Biochemist: The target is a bacterial proteinase inhibitor I42 chagasin domain-containing protein, and the starting design is a 74-residue minibinder.

Target sequence: MDNATHHFEQSHFGTLHEVGLYDEVSIELLEYATAGFRWEITYESPEAVEVIDSEYVPPESDAAGAAGLRRFRLRLVREGHVRLALQMICPFRKDDPPAASGTIELQVRP

Starting design: SDNDLEILKHIPMEHKGKYYEATIPFYNGEYLLFVVERDKNGVINEDSLIEAPQKVIDDPSDLKELAIKLLDEQ

Computed backbone of the complex, before any changes:
């Protein structure tokens, strides 16, 4: 059975997408990792999602303030509605508001 | 606007044979200081990230000294 890969980025925050069971999802977000900020995902239904990996790709430039790229790769393992809540936070200051946040919603069909 | 993240200073550095990035962001009304290890190709060791209370830093050489102190305290 051939499965699709769906690509998302920050411009897709607040959107809803139909996807297939066992499809992969790749989410690519700008991240200021050297400034102590990380994207994190919170899952409303964590049993519906298998995390394949999380990778930080450093920026190509040494310019001050350049963001790198955070890539999450997920596999959808249960049908139904899946909400991915994403926040860019500082792990040492978790009570502070996130530097950025959003959601990507998926309707997983068999 | 209160949650805007801005990078004010950033230097690459070497200490005791390892590579690091030291950064002063401004966030949520505060200046912060972070140091993180990377390899020579720029791949960050995400578990190495440390934060320190910071002061306003006017000179990049002061940032390196502060980062070295922070690393040696670990």
């Amino acid at each position: 059975m051939d499965n699709a890969t769906h690509h998302f980025e920050q411009s897709h925050f607040g959107t809803l997408h139909e996807v297939g069971l066992y499809d992969e999802v790749s989410i690519e977000l700008l991240e200021y990792a050297t400034a102590g900020f990380r994207w994190e995902i919170t899952y409303e239904s964590p049993e519906a999602v298998e995390v394949i990996d999380s990778e930080y790709v450093p920026p190509e430039s040494d310019a001050a303030g350049a963001a790198g790229l955070r890539r999450f790769r997920l596999r959808l393992v249960r049908e139904g509605h899946v909400r991915l809540a994403l926040q860019m936070i500082c792990p040492f200051r978790k009570d502070d508001p996130p530097a950025a946040s959003g959601t990507i919603e998926l309707q997983v069909r068999p | 606007s209160d949650n805007d993240l801005e990078i004010l200073k950033h230097i690459p550095m070497e200490h005791k044979g390892k590579y690091y990035e030291a950064t002063i962001p401004f966030y949520n009304g505060e200046y912060l200081l972070f140091v993180v290890e990377r390899d020579k190709n720029g791949v960050i060791n995400e578990d190495s990230l440390i934060e320190a209370p910071q002061k306003v830093i006017d000179d990049p050489s002061d940032l390196k000294e502060l980062a070295i102190k922070l690393l040696d305290e670990q």

How does the binder sit?

Structural biologist: All structures and binding effects discussed here are computed, not measured. The binder lays its strands across the target's T34, A35 and G36, using E21, T23, P25, F34 and V36. Binder L5, I7 and Y27 cover a patch around target Y32 and F37, while binder E30 and E46 form salt bridges with target R93 and R70, respectively.

Biochemist: Round 1 combines N3L, I7H, G42W and E46Y. What do those positions touch?

Structural biologist: N3 rests on target P97, I7 meets Y32 and G65, G42 grazes P58, and E46 pairs with R70. Predicted affinity is far lower, and no reliable pose emerges. Losing a nonpolar contact and a salt bridge could explain that, though no substitution is isolated. The start remains the incumbent, the best design so far.

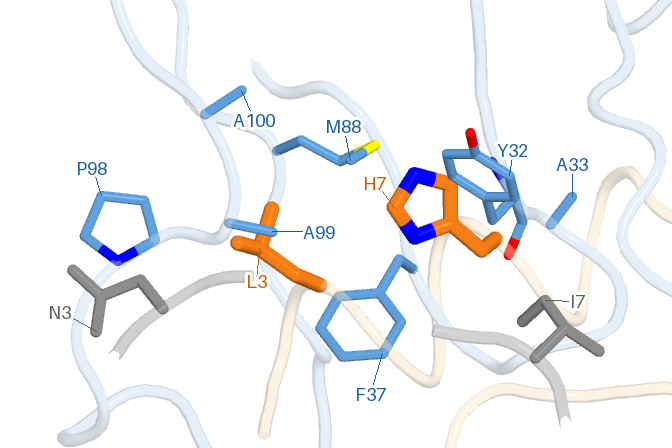
I7H and N3L are overlaid on the earlier pose near target Y32, F37, M88 and A99, with old side chains gray, new ones orange and target residues blue. These views use one predicted model apiece and draw its polar contacts as dashes; some don't hold up in repeat predictions, and the text doesn't count them.

Biochemist: What about V36A in round 2?

Structural biologist: This strand valine lies against target T34. The predicted effect is negative, so valine stays. The binder's placement becomes uncertain; alanine may be too short to support the threonine.

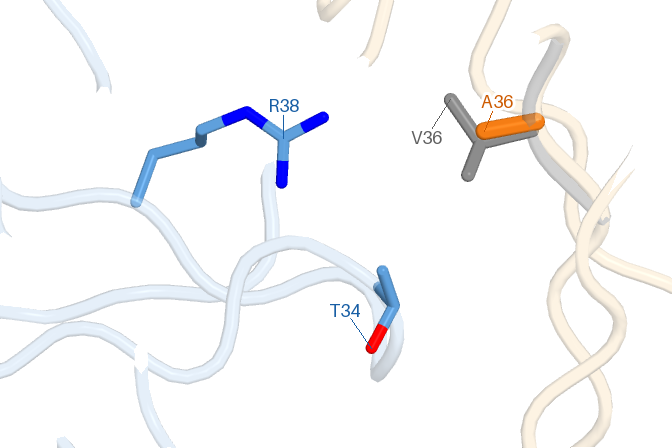
V36A is laid onto the earlier pose beside target T34 and R38.

Biochemist: Round 3 tries Q54K.

Structural biologist: Q54, on a strand, has no consistent target partner. Predicted affinity is essentially unchanged, and the substitution is not kept. Lysine finds no partner either, which probably explains the indifference, although binder H10 loses touch with target A64.

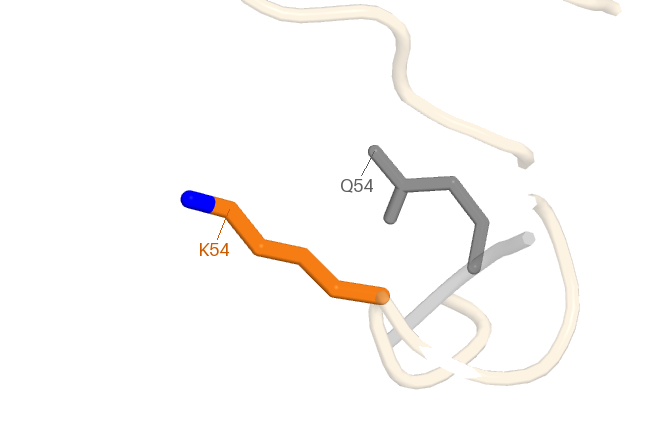
Q54K is shown, with no target residue near enough to draw.

Biochemist: And N3M in round 4?

Structural biologist: This loop asparagine contacts target P97. The variant is about level by the score, so the incumbent stands. Methionine reaches target Y32, M88 and A100, and binder D4 gains a backbone hydrogen bond with target A99. These gains may merely offset leaving the proline.

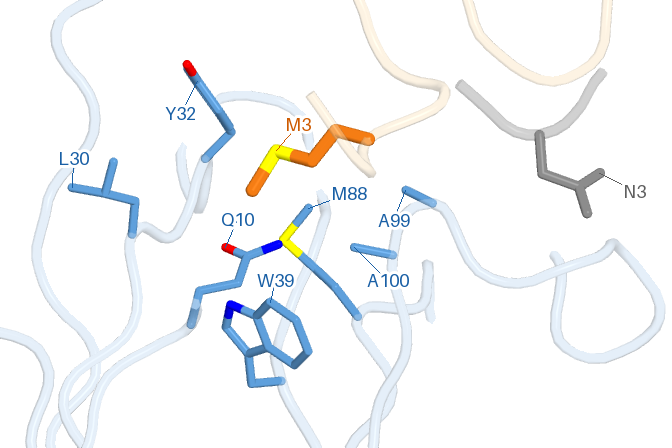
N3M is shown near target Y32, M88 and A100, with the old binder laid onto the new pose.

Biochemist: Round 5 pairs R38S with E51K.

Structural biologist: Binder R38 has no stable contact from its loop, and helical E51 leans on target F92. The pair is predicted to diminish binding greatly and is dropped. There is no trustworthy pose, and the old contacts don't reveal which change matters.

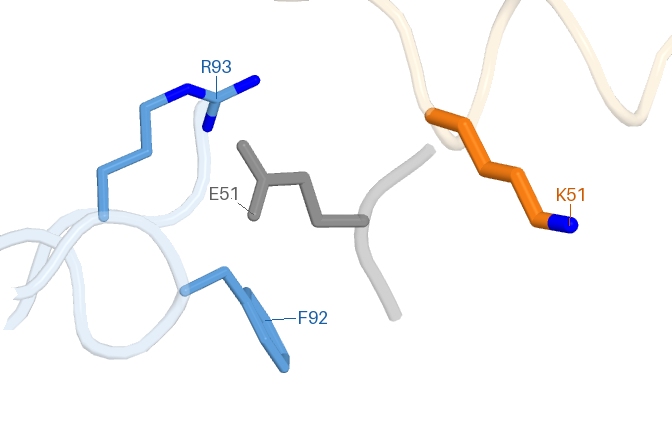
E51K is shown with target F92 and R93.

Biochemist: How do N3I, G42F, V43F and L49E fare in round 6?

Structural biologist: N3 touches target P97, G42 and V43 brush P58, and helical L49 sits against G36 and F92. The variant is far inferior by the score and is discarded. It cannot be placed with confidence. Burying a charge where leucine sat is one possible cost, and crowding the loop with two rings is another.

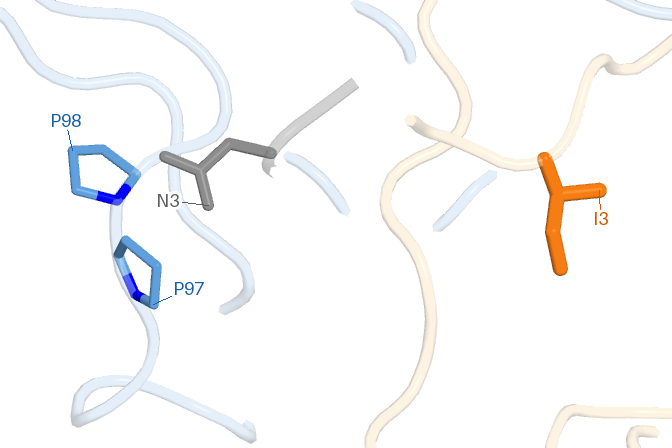
N3I is overlaid on the earlier pose next to target P97 and P98.

Biochemist: Round 7 is E21Q.

Structural biologist: E21 lies on a strand against target T34. Predicted affinity is higher, and this becomes the incumbent. Glutamine keeps that contact, while binder R38 gains a salt bridge with target D62. Removing a negative charge may let the acidic target loop approach, or free the arginine to engage it.

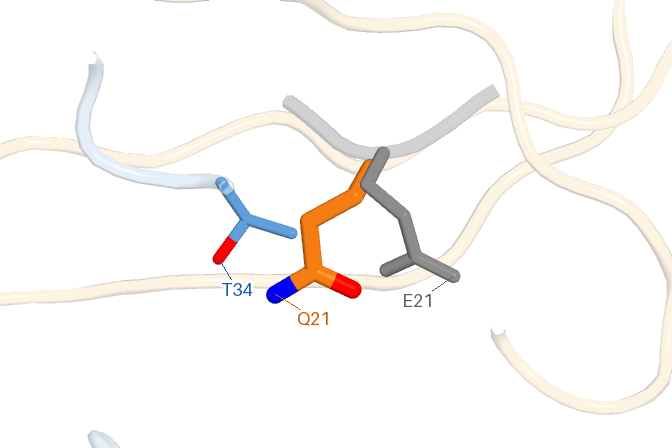
E21Q is shown beside target T34.

Biochemist: What happens with E30K and F34L in round 8?

Structural biologist: E30 pairs with target R93, and F34 starts out spanning target A35, G36, C90 and F92. The predicted effect is strongly negative, so neither is kept. No dependable pose results. Lysine facing arginine suggests repulsion, but the smaller side chain at binder position 34 could contribute.

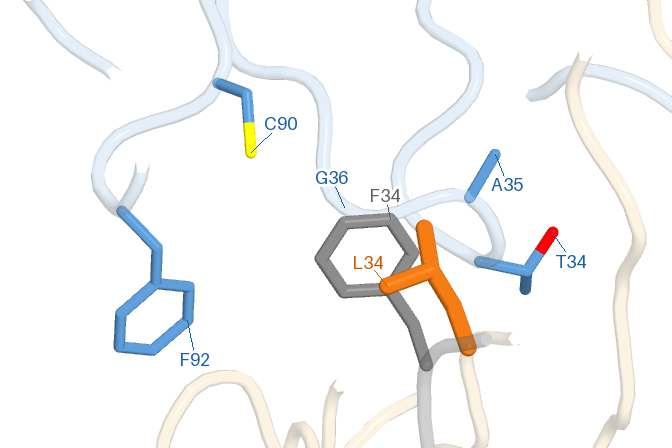
F34L is shown among target T34, A35, G36, C90 and F92.

Biochemist: Round 9 brings Y27F and I50S.

Structural biologist: Y27 extends from a strand to target F37 and A99, hydrogen bonding to the backbone of P97, P98 and A99. Helical I50 only skims target F92. Together they are predicted to boost binding, and both join the incumbent. F27 nestles against target F37, D96, P97 and A99, while S50 stays marginal. Binder P25, F34 and L49 gain contacts with target F37, T34 and A33, respectively, as contacts with target A64, C90 and P58 lapse. The ring's packing seems to matter more than its hydroxyl, though either substitution could drive the gain.

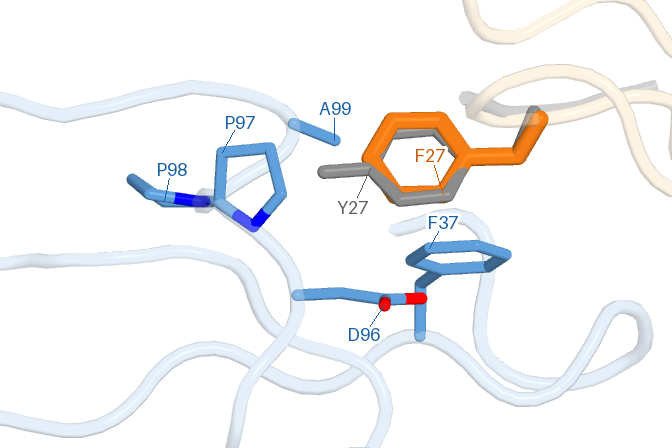
Y27F is shown with target F37 and the stretch from D96 to A99.

Biochemist: What does L5Y do in round 10?

Structural biologist: L5 tucks in from a loop among target Y32, F37 and A99. Predicted affinity is much lower, and leucine stays. No convincing pose remains, perhaps because a rigid, hydroxyl-bearing ring is too large for that nonpolar niche.

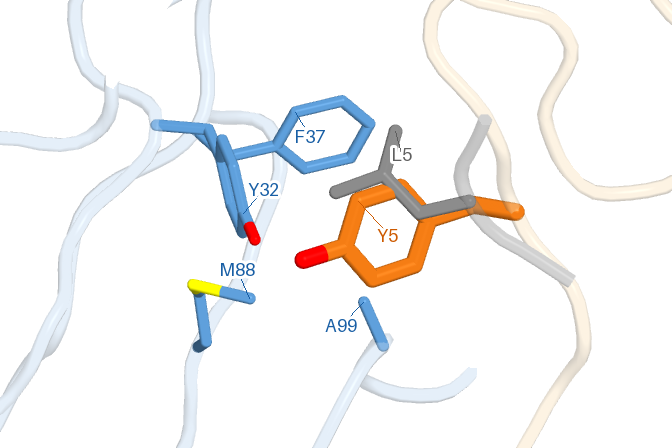
L5Y is shown among target Y32, F37, M88 and A99.

Biochemist: Round 11 combines P25K and E30Q.

Structural biologist: P25 contacts target A35 and F37, and E30 still pairs with target R93. By the score this is far inferior, leaving the incumbent in place. The pose is unresolved. Putting charge on a nonpolar patch and neutralizing a salt bridge could both be costly.

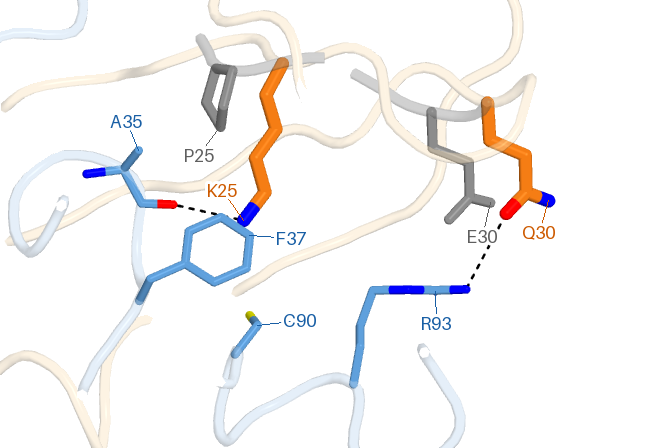
P25K and E30Q are shown with target A35, F37, C90 and R93.

Biochemist: And H10Y in round 12?

Structural biologist: This strand histidine now touches target G65. The predicted effect is negative, so it is retained. Tyrosine meets target D62 and A64 and hydrogen bonds to the D62 backbone, while binder Q21 gains a hydrogen bond to target T34. Those added contacts don't explain the decline.

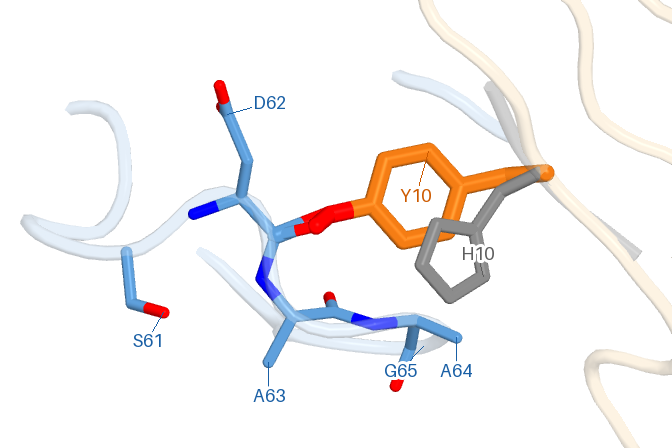
H10Y is shown along the target stretch from S61 to G65.

Biochemist: Round 13 has L5M, N28H, G42I and L49D.

Structural biologist: L5 occupies its niche at target Y32, F37 and A99. N28 grazes target D96 and P97, G42 grazes P58, and L49 now rests on A33 and Y56. The set is predicted to diminish binding sharply and is rejected. With no reliable pose, the cause is uncertain, but an acid again replaces L49, as in round 6.

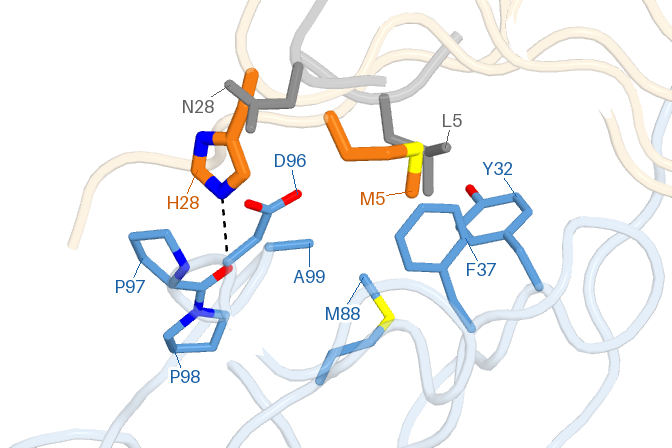
L5M and N28H are shown near target Y32, F37, D96 and P97.

Biochemist: What about Q21S in round 14?

Structural biologist: Q21 lies against target T34. Serine is inferior by the score, so glutamine stays. S21 hydrogen bonds to target D62 but gives up T34, suggesting that this position benefits from length as well as neutrality.

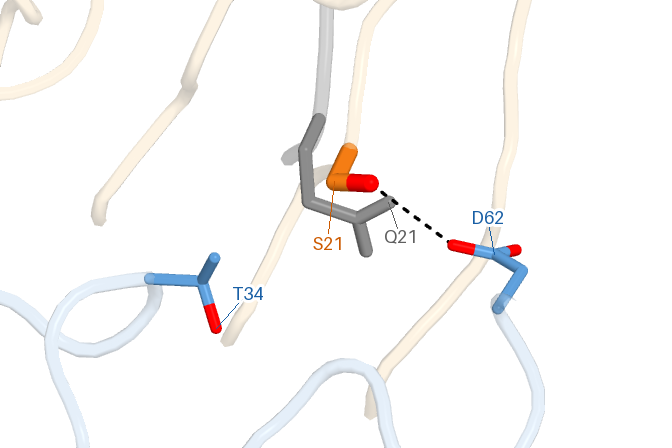
Q21S is shown with target T34 and D62.

Biochemist: Round 15 tries E30D.

Structural biologist: E30 makes the salt bridge from its strand to target R93. The predicted effect is positive, and D30 enters the incumbent. Aspartate preserves the bridge and also presses against the arginine, while binder Q54 gains a hydrogen bond to the target's A35 backbone. The shorter acid may allow a closer fit.

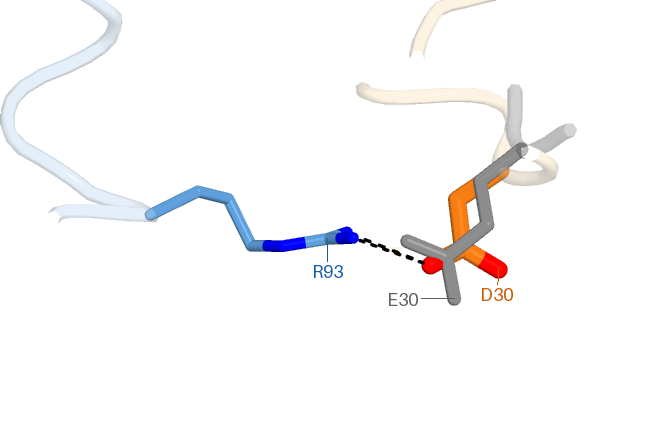
E30D is shown beside target R93.

Biochemist: How does I44Q fare in round 16?

Structural biologist: This loop isoleucine makes only glancing contact with target T34 and Y56. Predicted affinity is far lower, so it stays. Glutamine settles against T34, but binder N3 loses target P97 and binder Q54 loses its bond to A35. A wider shift in seating is possible; the local contacts hardly explain so large a drop.

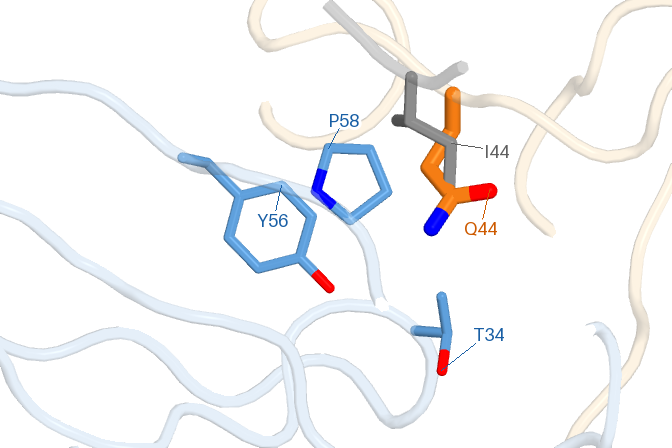
I44Q is shown with target T34, Y56 and P58.

Biochemist: Round 17 combines F34N, V43I, E51K and P53S.

Structural biologist: In the incumbent, F34 covers target T34, A35 and G36, while V43, E51 and P53 have no persistent contacts. The variant is superior by the score, and all four are kept. N34 retains the packing and adds a hydrogen bond to the target's T34 backbone. I43 brushes target P58, and K51 and S53 find no steady partner. Binder I44 now rests on T34, which V36 leaves, and Q54 loses its bond to target A35. The new hydrogen bond is a plausible cause, but it is not isolated. Evidently K51, also present in round 5, is tolerable in this setting.

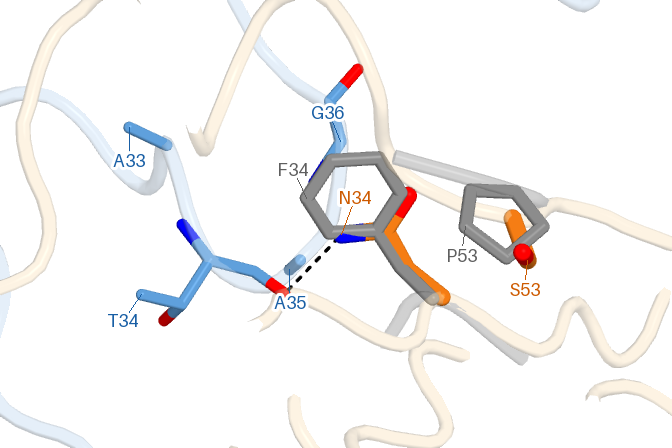
F34N and P53S are shown with target A33, T34, A35 and G36.

Biochemist: Which design is best overall?

Structural biologist: This incumbent, carrying E21Q, Y27F, E30D, F34N, V43I, I50S, E51K and P53S. Its predicted affinity is far higher than the start's, and its interface is modelled with confidence.

Final design: SDNDLEILKHIPMEHKGKYYQATIPFFNGDYLLNVVERDKNGIINEDSLSKASQKVIDDPSDLKELAIKLLDEQ

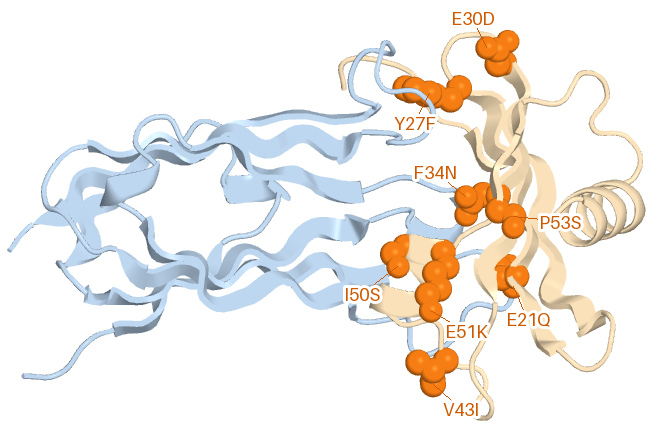
The final complex has the target in pale blue and the binder in pale orange, with side chains that differ from the start as orange spheres.

Biochemist: So what does this target want from a binder?

Structural biologist: The predictions favor neutral polar side chains around target T34: binder T23 and N34 hydrogen bond to its backbone, and Q21 is long enough to lie against it. They favor nonpolar L5, I7, P25 and F27 over the target's Y32 and F37 patch, with I44 near target T34 and L49 against A33 and Y56. Complementary charges complete the interface: a short acid at binder position 30 for target R93, binder E46 for R70, and binder R38 for D62.

They disfavor tyrosine at binder positions 5 and 10, shortening Q21 or V36, and glutamine at 44. Acids at 49, lysine at 25 and loss of the negative charge at 30 also look risky, though that evidence comes only from combined substitutions. Extra hydrogen bonds alone do not ensure higher predicted affinity, so preserve the packing and charge pairing when adding them.